Engineer: The target is a DUF306 domain-containing protein: MIRQLTLYVLISILFAAAGCSSTTFGNHETMEPPDESLINTYWKLVRLDGAPIIAQENFREAHMVLHQDASRLAGATGCNTLMGSYQVENEHIAFNQVAATKRACPVPQMETERTFLAALKQATAWRVEGARLVLSSDNNEPLASFEAVHLY

The starting minibinder is: NPHRRRLREILRRLVQQLRQQRQVVRRQHRQRQAGMPPEEARATIQTEKIVAENLADELQFGKERVGDDKEAQRLVREAEQILREIRQTIAAG

Computed backbone of the complex, before any changes:
């Protein structure tokens, strides 16, 4: 069937009627889904350094949640438990104390983990468009992109 | 229902991670009882606490979203039990 990404986009479009800034008549831009919240969203990692993430059947998918409480970063690297904190101001983000547990995994998962942790440490900016989050460096180089996963 | 299936998959993987972490914590406990140097022992306990706290955050995120899904509720209860066992072992030193 269609990928998870397509399903969430369709659901978001159906509920875009909450957009109170739409004009009264036929504004096609108001049919775009509202942006997902950066905070308290399950962000599934889908690209690192422009390359797609290949899911591994027996491992947790790589993801993060930015929790409001204590500005805590939590999730999984695809192999290990992801930990850290973050600070957000406007379009800027910084991740601090980024770490993972140290279980050894096969090379593909270890490479994903290394690159994901590096992307978090280098990130300085964020942008959400619909269900898509992009983290980028100071020079607007995309480091990682995520898709919001709706769990209800 | 794809949303329920997705949440159940996430919770199952979280339960698997908790079982693995329980094994890590139990092994570290045995090593501490067998004469691990004190500074290393303190570091392993601190790391175990931080990991348990982050897994608890992910469990709470999932728990808030299970609704009336009986299988997801069961997975949450299993995860909560394993987390309690991890915390008890950490507290034992």
């Amino acid at each position: 069937m269609i990928r998870q990404l397509t399903l969430y986009v369709l659901i978001s479009i159906l509920f875009a009627a909450a957009g109170c800034s739409s004009t009264t008549f036929g504004n096609h831009e108001t049919m775009e889904p509202p942006d997902e919240s950066l905070i308290n969203t399950y962000w599934k990692l889908v690209r690192l350094d422009g390359a797609p993430i290949i899911a591994q059947e027996n491992f947790r998918e790589a993801h993060m949640v930015l929790h409001q409480d204590a500005s805590r970063l939590a999730g999984a690297t695809g192999c290990n438990t992801l930990m850290g904190s973050y600070q957000v101001e406007n379009e800027h983000i910084a991740f601090n104390q980024v770490a993972a547990t140290k279980r050894a995994c096969p090379v593909p998962q270890m490479e994903t983990e290394r690159t994901f942790l590096a992307a978090l440490k280098q990130a300085t900016a964020w942008r959400v468009e619909g269900a898509r989050l992009v983290l980028s460096s100071d020079n607007n180089e995309p480091l990682a992109s995520f898709e919001a996963v709706h769990l209800y | 229902n794809p949303h329920r299936r997705r949440l159940r998959e996430i919770l199952r993987r979280l339960v698997q991670q908790l079982r693995q972490q329980r094994q890590v914590v139990r092994r570290q406990h045995r090593q501490r009882q067998a004469g691990m140097p004190p500074e290393e022992a303190r570091a392993t306990i601190q790391t175990e606490k931080i990991v348990a706290e982050n897994l608890a955050d992910e469990l709470q995120f999932g728990k808030e979203r299970v609704g009336d899904d009986k299988e997801a509720q069961r997975l949450v209860r299993e995860a909560e039990q394993i987390l309690r066992e991890i915390r008890q072992t950490i507290a034992a030193g």

All structures and binding effects here are computed predictions, not experimental measurements.

Is the binder's Q17→E variant predicted to bind more tightly than the starting design?

Analyst: Yes, far more tightly. On the binder's first helix, Q17 rests against target R60. Glutamate keeps that contact and adds a hydrogen bond to target T81 and a salt bridge with target R103. A negative charge probably suits this spot between two arginines. This candidate becomes the baseline.

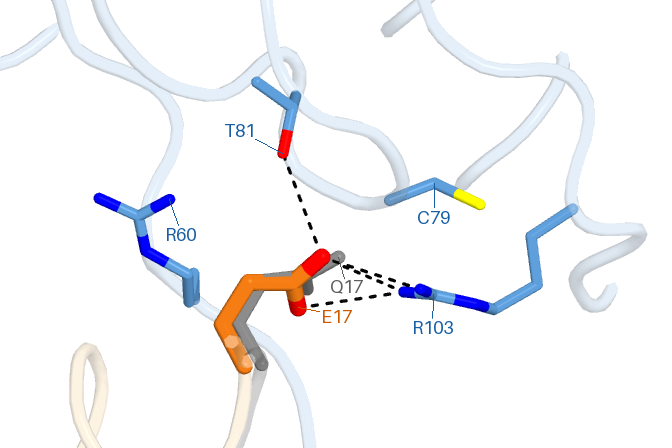
Q17→E near target R60, T81 and R103, with the old side chain in gray, the new one in orange and target residues in blue. Here and below, any dashes link polar atoms that lie close in one sampled model; some don't hold up in repeat predictions, and the text doesn't count them.

Engineer: Does the model have it binding better with L7→A?

Analyst: No, worse. Both side chains touch target L151 from the first helix, but alanine presumably buries less of that greasy surface. L7 stays.

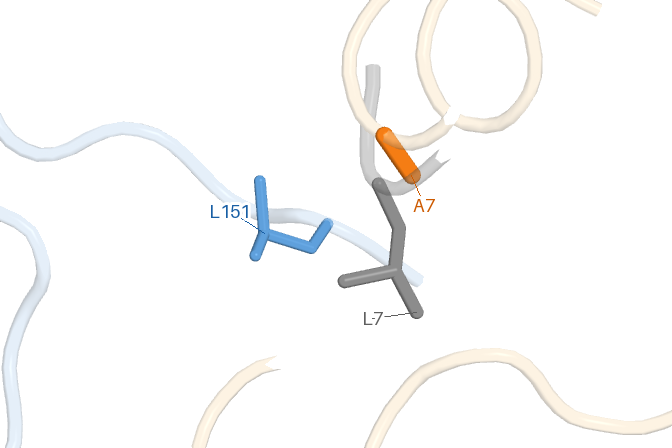
L7→A beside target L151.

Engineer: After I10→V + L55→I, does predicted binding go down?

Analyst: Yes, sharply. Binder I10 lies against target Y42 and L151, while L55, on the second helix, only grazes target R60 and T81. The candidate cannot be placed reliably, so there are no new contacts to explain the drop. Shortening I10 may loosen its packing, but either replacement could be responsible. Neither is kept.

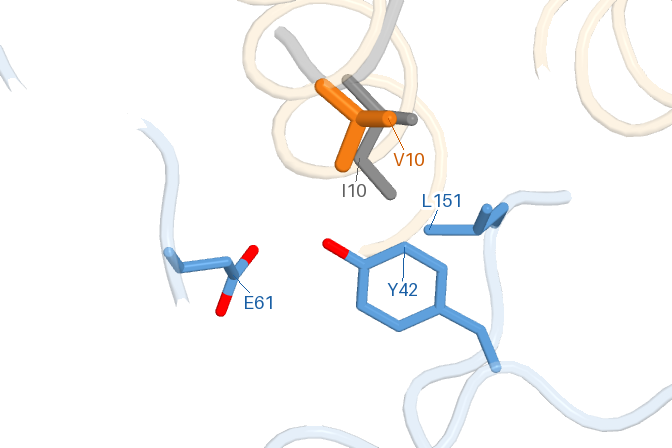
I10→V with target Y42, E61 and L151.

Engineer: Classify the computed effect of H3→W + R13→N on binding as increased, decreased or unchanged.

Analyst: Essentially unchanged. Tryptophan still touches target L151 and Y152 but loses histidine's contacts with target H150. Asparagine gives up arginine's hydrogen bond to the backbone of target E57 and just brushes target R60. Those lost contacts may be worth little. The baseline stands.

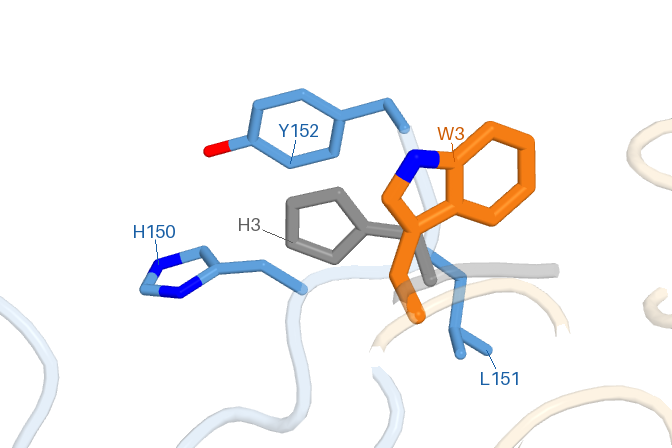
H3→W beside target H150, L151 and Y152.

Engineer: What's the predicted binding verdict on N54→Y + F61→V?

Analyst: Unfavorable: much weaker binding. On the second helix, N54 touches target M83, and tyrosine extends that to target R72, A74 and the backbone of G84. However, binder F61 covers a broad patch of target N40, T41, Y42, V65, H67 and L151, which valine hardly reaches. Losing the ring is a plausible cost, though the bulky tyrosine may also hurt. Both are dropped.

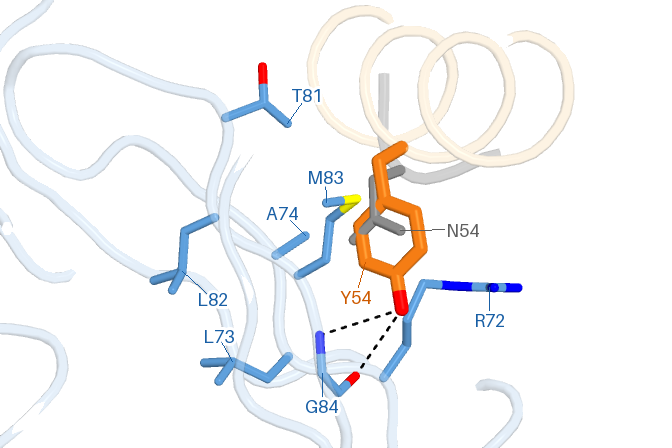
N54→Y among target R72, A74, M83 and G84.

Engineer: Is the Q20→R + E53→Q candidate expected to bind more tightly than the baseline?

Analyst: Yes, more tightly. Binder E53 has no steady partner, whereas glutamine settles against target R72. Binder Q20 hydrogen-bonds to target R103; arginine instead packs against it, bringing like charges together, and binder E17 loses its salt bridge. These contacts don't readily explain the gain, and neither replacement can be credited alone. Both enter the baseline.

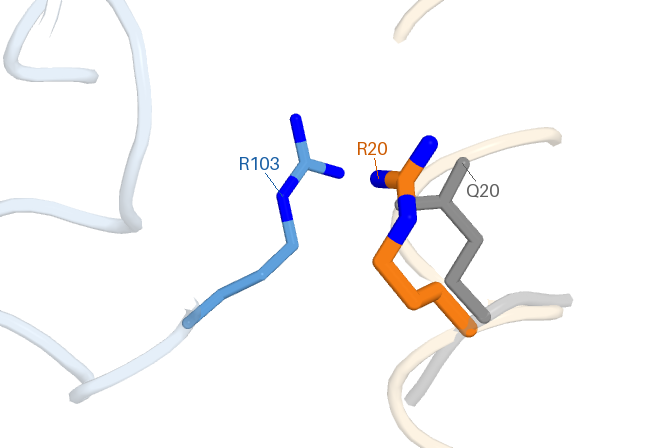
Q20→R next to target R103.

Engineer: Is modelled binding better with H3→N + E58→D?

Analyst: No, far worse. E58, on the binder's second helix, forms a salt bridge with target R60, hydrogen-bonds to target H63 and lies against target G75. The shorter aspartate keeps both polar links but loses G75. Binder N3 trades contact with target H150 for a backbone hydrogen bond to target Y152, and binder R6 loses its salt bridge with target E61. A shorter acid might pull the binder out of position, though both replacements could contribute. The baseline holds.

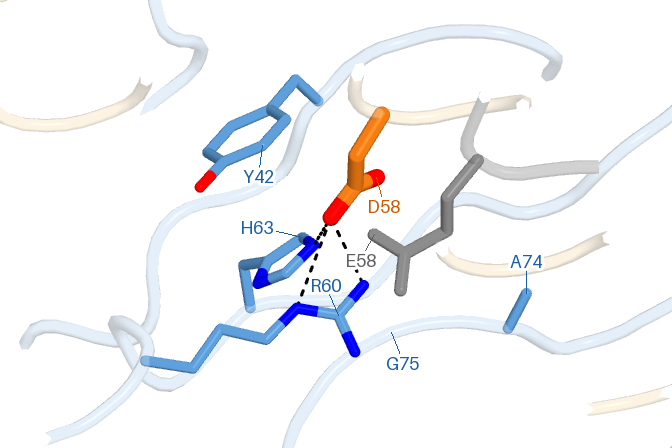
E58→D with target R60, H63 and G75.

Engineer: Does computed binding fall after E58→N + G67→V?

Analyst: Yes, steeply. Neutral asparagine loses the salt bridge to target R60 and the hydrogen bond to target H63, leaving only glancing contacts. That is the likelier cause, since binder position 67 has no steady target contact either way, although valine could strain its loop. Neither carries forward.

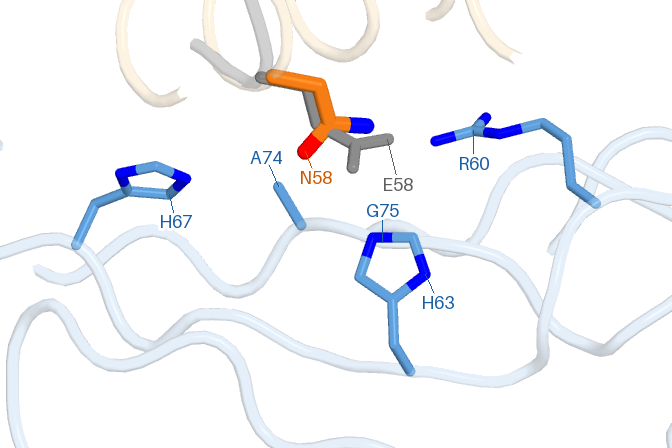
E58→N near target R60, H63, H67, A74 and G75.

Engineer: How would you classify the predicted effect of R6→K + N54→T on binding?

Analyst: Increased. Lysine preserves arginine's salt bridge with target E61 and its contact with target V149, still sits near the positive target K44, and adds target L151. Threonine retains asparagine's packing against target A74 and M83 and adds T81. Snugger packing at either site could account for the gain. Both join the baseline.

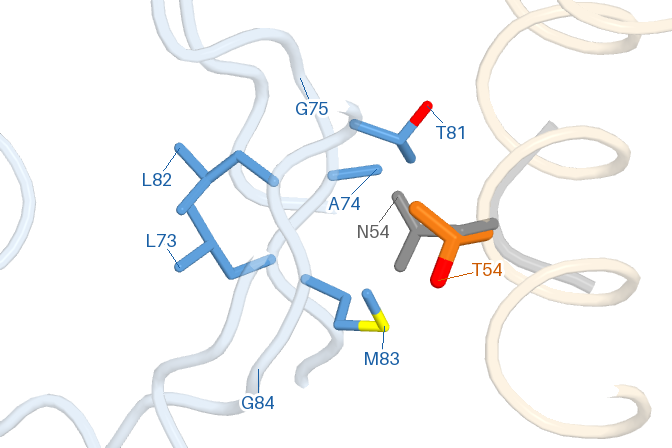
N54→T among target A74, T81 and M83.

Engineer: What's the modelled verdict on Q21→N + E58→Y?

Analyst: Unfavorable: binding is expected to be far weaker. Tyrosine still hydrogen-bonds to target H63, but loses the salt bridge with target R60 and the contact with G75. Binder position 21 gives up only a faint touch on target T101, so suspicion falls mainly on the missing glutamate. Both are set aside.

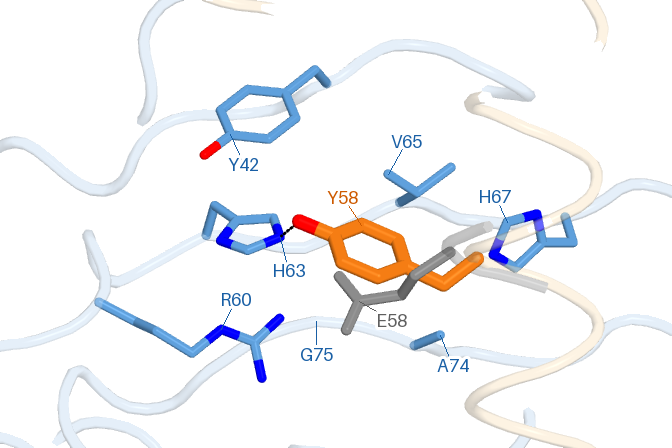
E58→Y with target Y42, R60, H63 and G75.

Engineer: Is T54→K + D57→N predicted to bind more tightly than the baseline?

Analyst: No, far less tightly. In the baseline, T54 fits against target A74, T81 and M83, and binder D57 pairs with target R72. The candidate has no dependable bound arrangement to inspect. Adding a positive charge and removing a negative one near that arginine could both be costly. T54 and D57 remain.

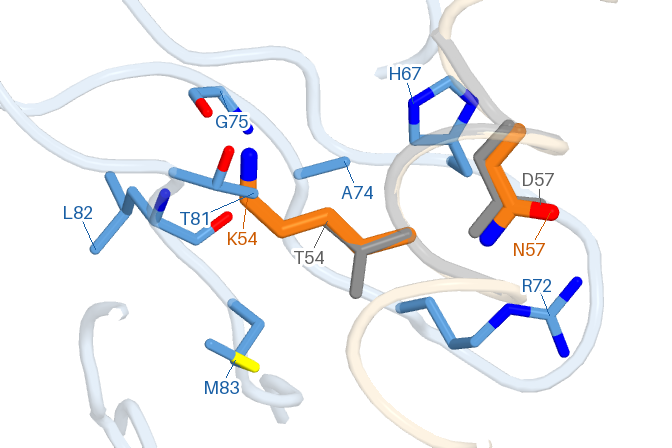
T54→K + D57→N laid onto the earlier design's pose, near target H67, R72, A74, T81 and M83.

Engineer: Does the prediction show better binding with I10→Q + E58→L?

Analyst: No, much worse. Again, the candidate has no reliable placement. The chemistry suggests two mismatches: polar glutamine replaces the isoleucine against target Y42 and L151, and nonpolar leucine replaces the acid facing target R60 and H63. Their shares can't be separated, and neither is adopted.

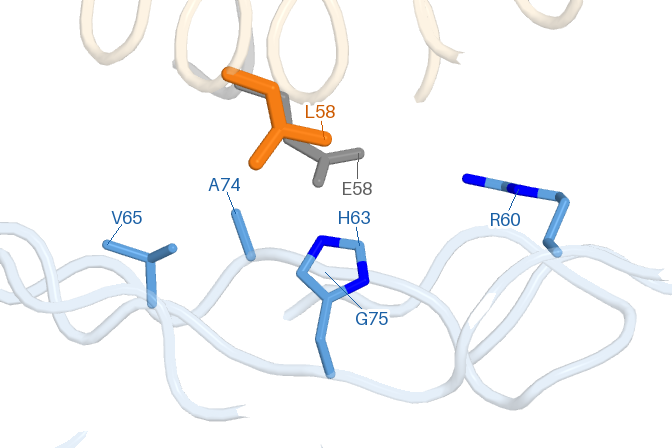
E58→L near target R60, H63, V65 and G75.

Engineer: With R65→L, does expected binding go down?

Analyst: No, it stays about level. Either side chain reaches target L151 from the second helix, so the charge seems dispensable. Binder F61 loses touch with target H67 and L151 without evident cost. The baseline keeps R65.

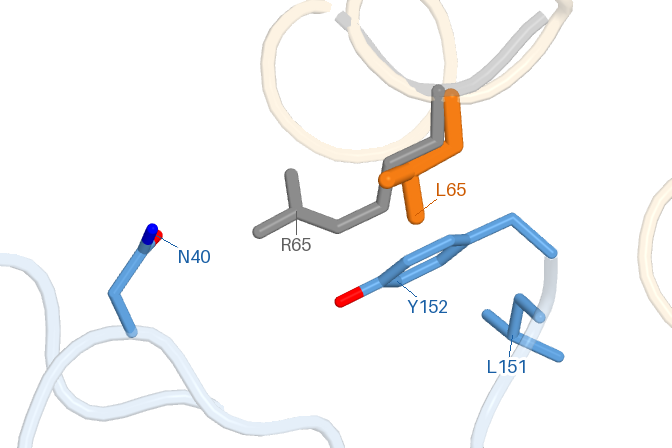
R65→L beside target N40, L151 and Y152.

Engineer: Is computed binding increased, decreased or unchanged by L7→F + F61→M?

Analyst: Decreased. Binder position 7 touches target L151 either way. Methionine keeps target N40, T41 and V65 but loses Y42, H67 and L151, while binder K6 and I10 also slip off that leucine. A flexible chain may cover the patch less well than a ring, or the larger F7 may displace its neighbors. Neither is retained.

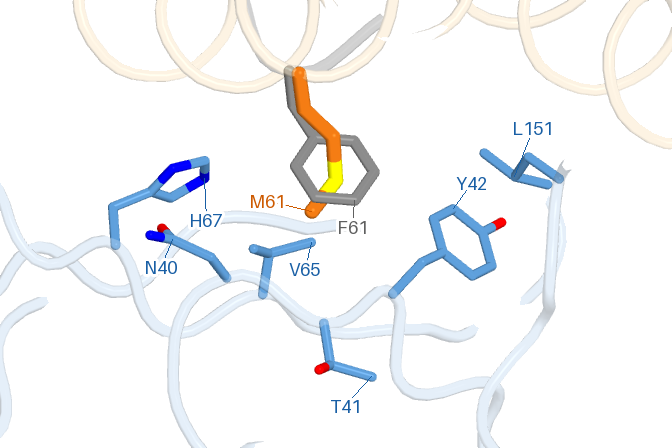
F61→M among target N40, T41, Y42, V65, H67 and L151.

Engineer: What's the predicted binding verdict on R13→S?

Analyst: Indifferent: no real change. Arginine hydrogen-bonds to the backbone of target E57 and leans on target N58 and R60; serine merely skims R60. Together with the earlier asparagine candidate, this suggests that these loop contacts add little. R13 stays.

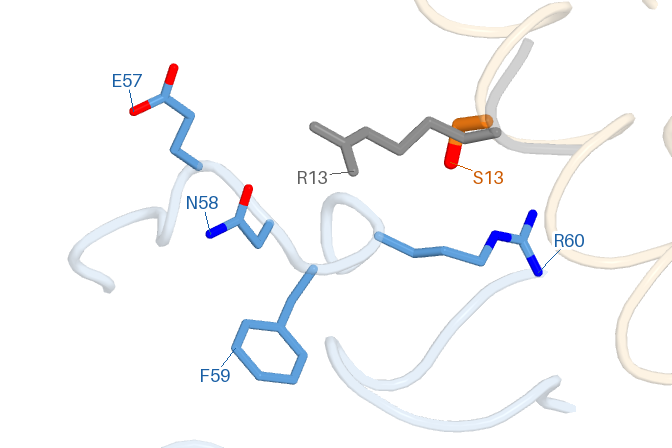
R13→S near target E57, N58, F59 and R60.

Engineer: Is the Q21→F + F61→S candidate modelled as binding more tightly than the baseline?

Analyst: No, less tightly. Binder Q21 grazes target T101, and phenylalanine finds no steady partner there. Serine abandons nearly the whole patch under binder F61, with just a light touch on target H67. Lost ring packing is again the likely cause, though it is never tested alone. The baseline is unchanged.

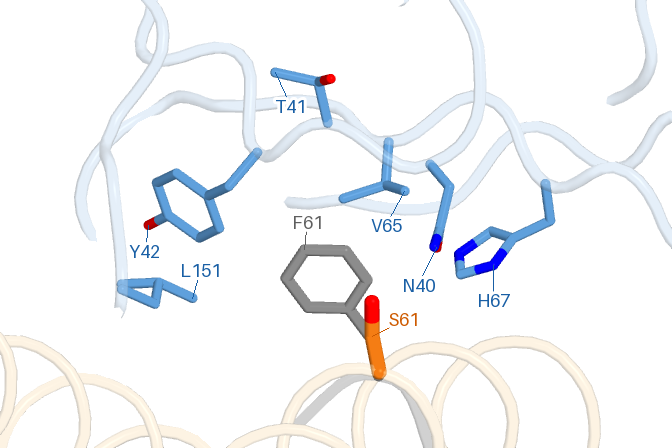
F61→S with target N40, T41, Y42, V65, H67 and L151.

Engineer: Which design comes out best overall?

Analyst: The one carrying R6→K + Q17→E + Q20→R + E53→Q + N54→T, predicted to bind far better than the start: NPHRRKLREILRRLVQELRRQRQVVRRQHRQRQAGMPPEEARATIQTEKIVAQTLADELQFGKERVGDDKEAQRLVREAEQILREIRQTIAAG

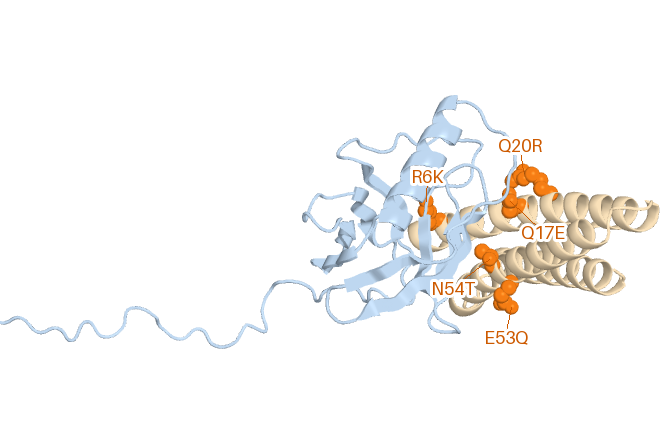
The final complex, with the target in pale blue, the binder in pale orange and side chains that differ from the start as orange spheres.

Engineer: What does this target want from a binder?

Analyst: The predictions favor acids facing its arginines. Glutamate at binder position 17, near target R60, T81 and R103, gives the only gain traced to a single replacement. Glutamate also appears to suit position 58, against target R60 and H63: every candidate replacing it fares far worse, even with aspartate, though each carries a second replacement. Binder D57 opposite target R72 fits the theme on thinner evidence.

They also favor hydrophobic cover around target Y42 and L151, from leucine at binder position 7 and, judging from paired replacements, isoleucine at 10 and phenylalanine at 61. A compact threonine at 54 is favored alongside lysine at 6, as is arginine at 20 alongside glutamine at 53. Binder positions 13 and 65, and perhaps 3, look more forgiving.

The predictions argue against shrinking those hydrophobic side chains, shortening or neutralizing binder E58 and, more tentatively, putting a bulky or positive side chain at position 54.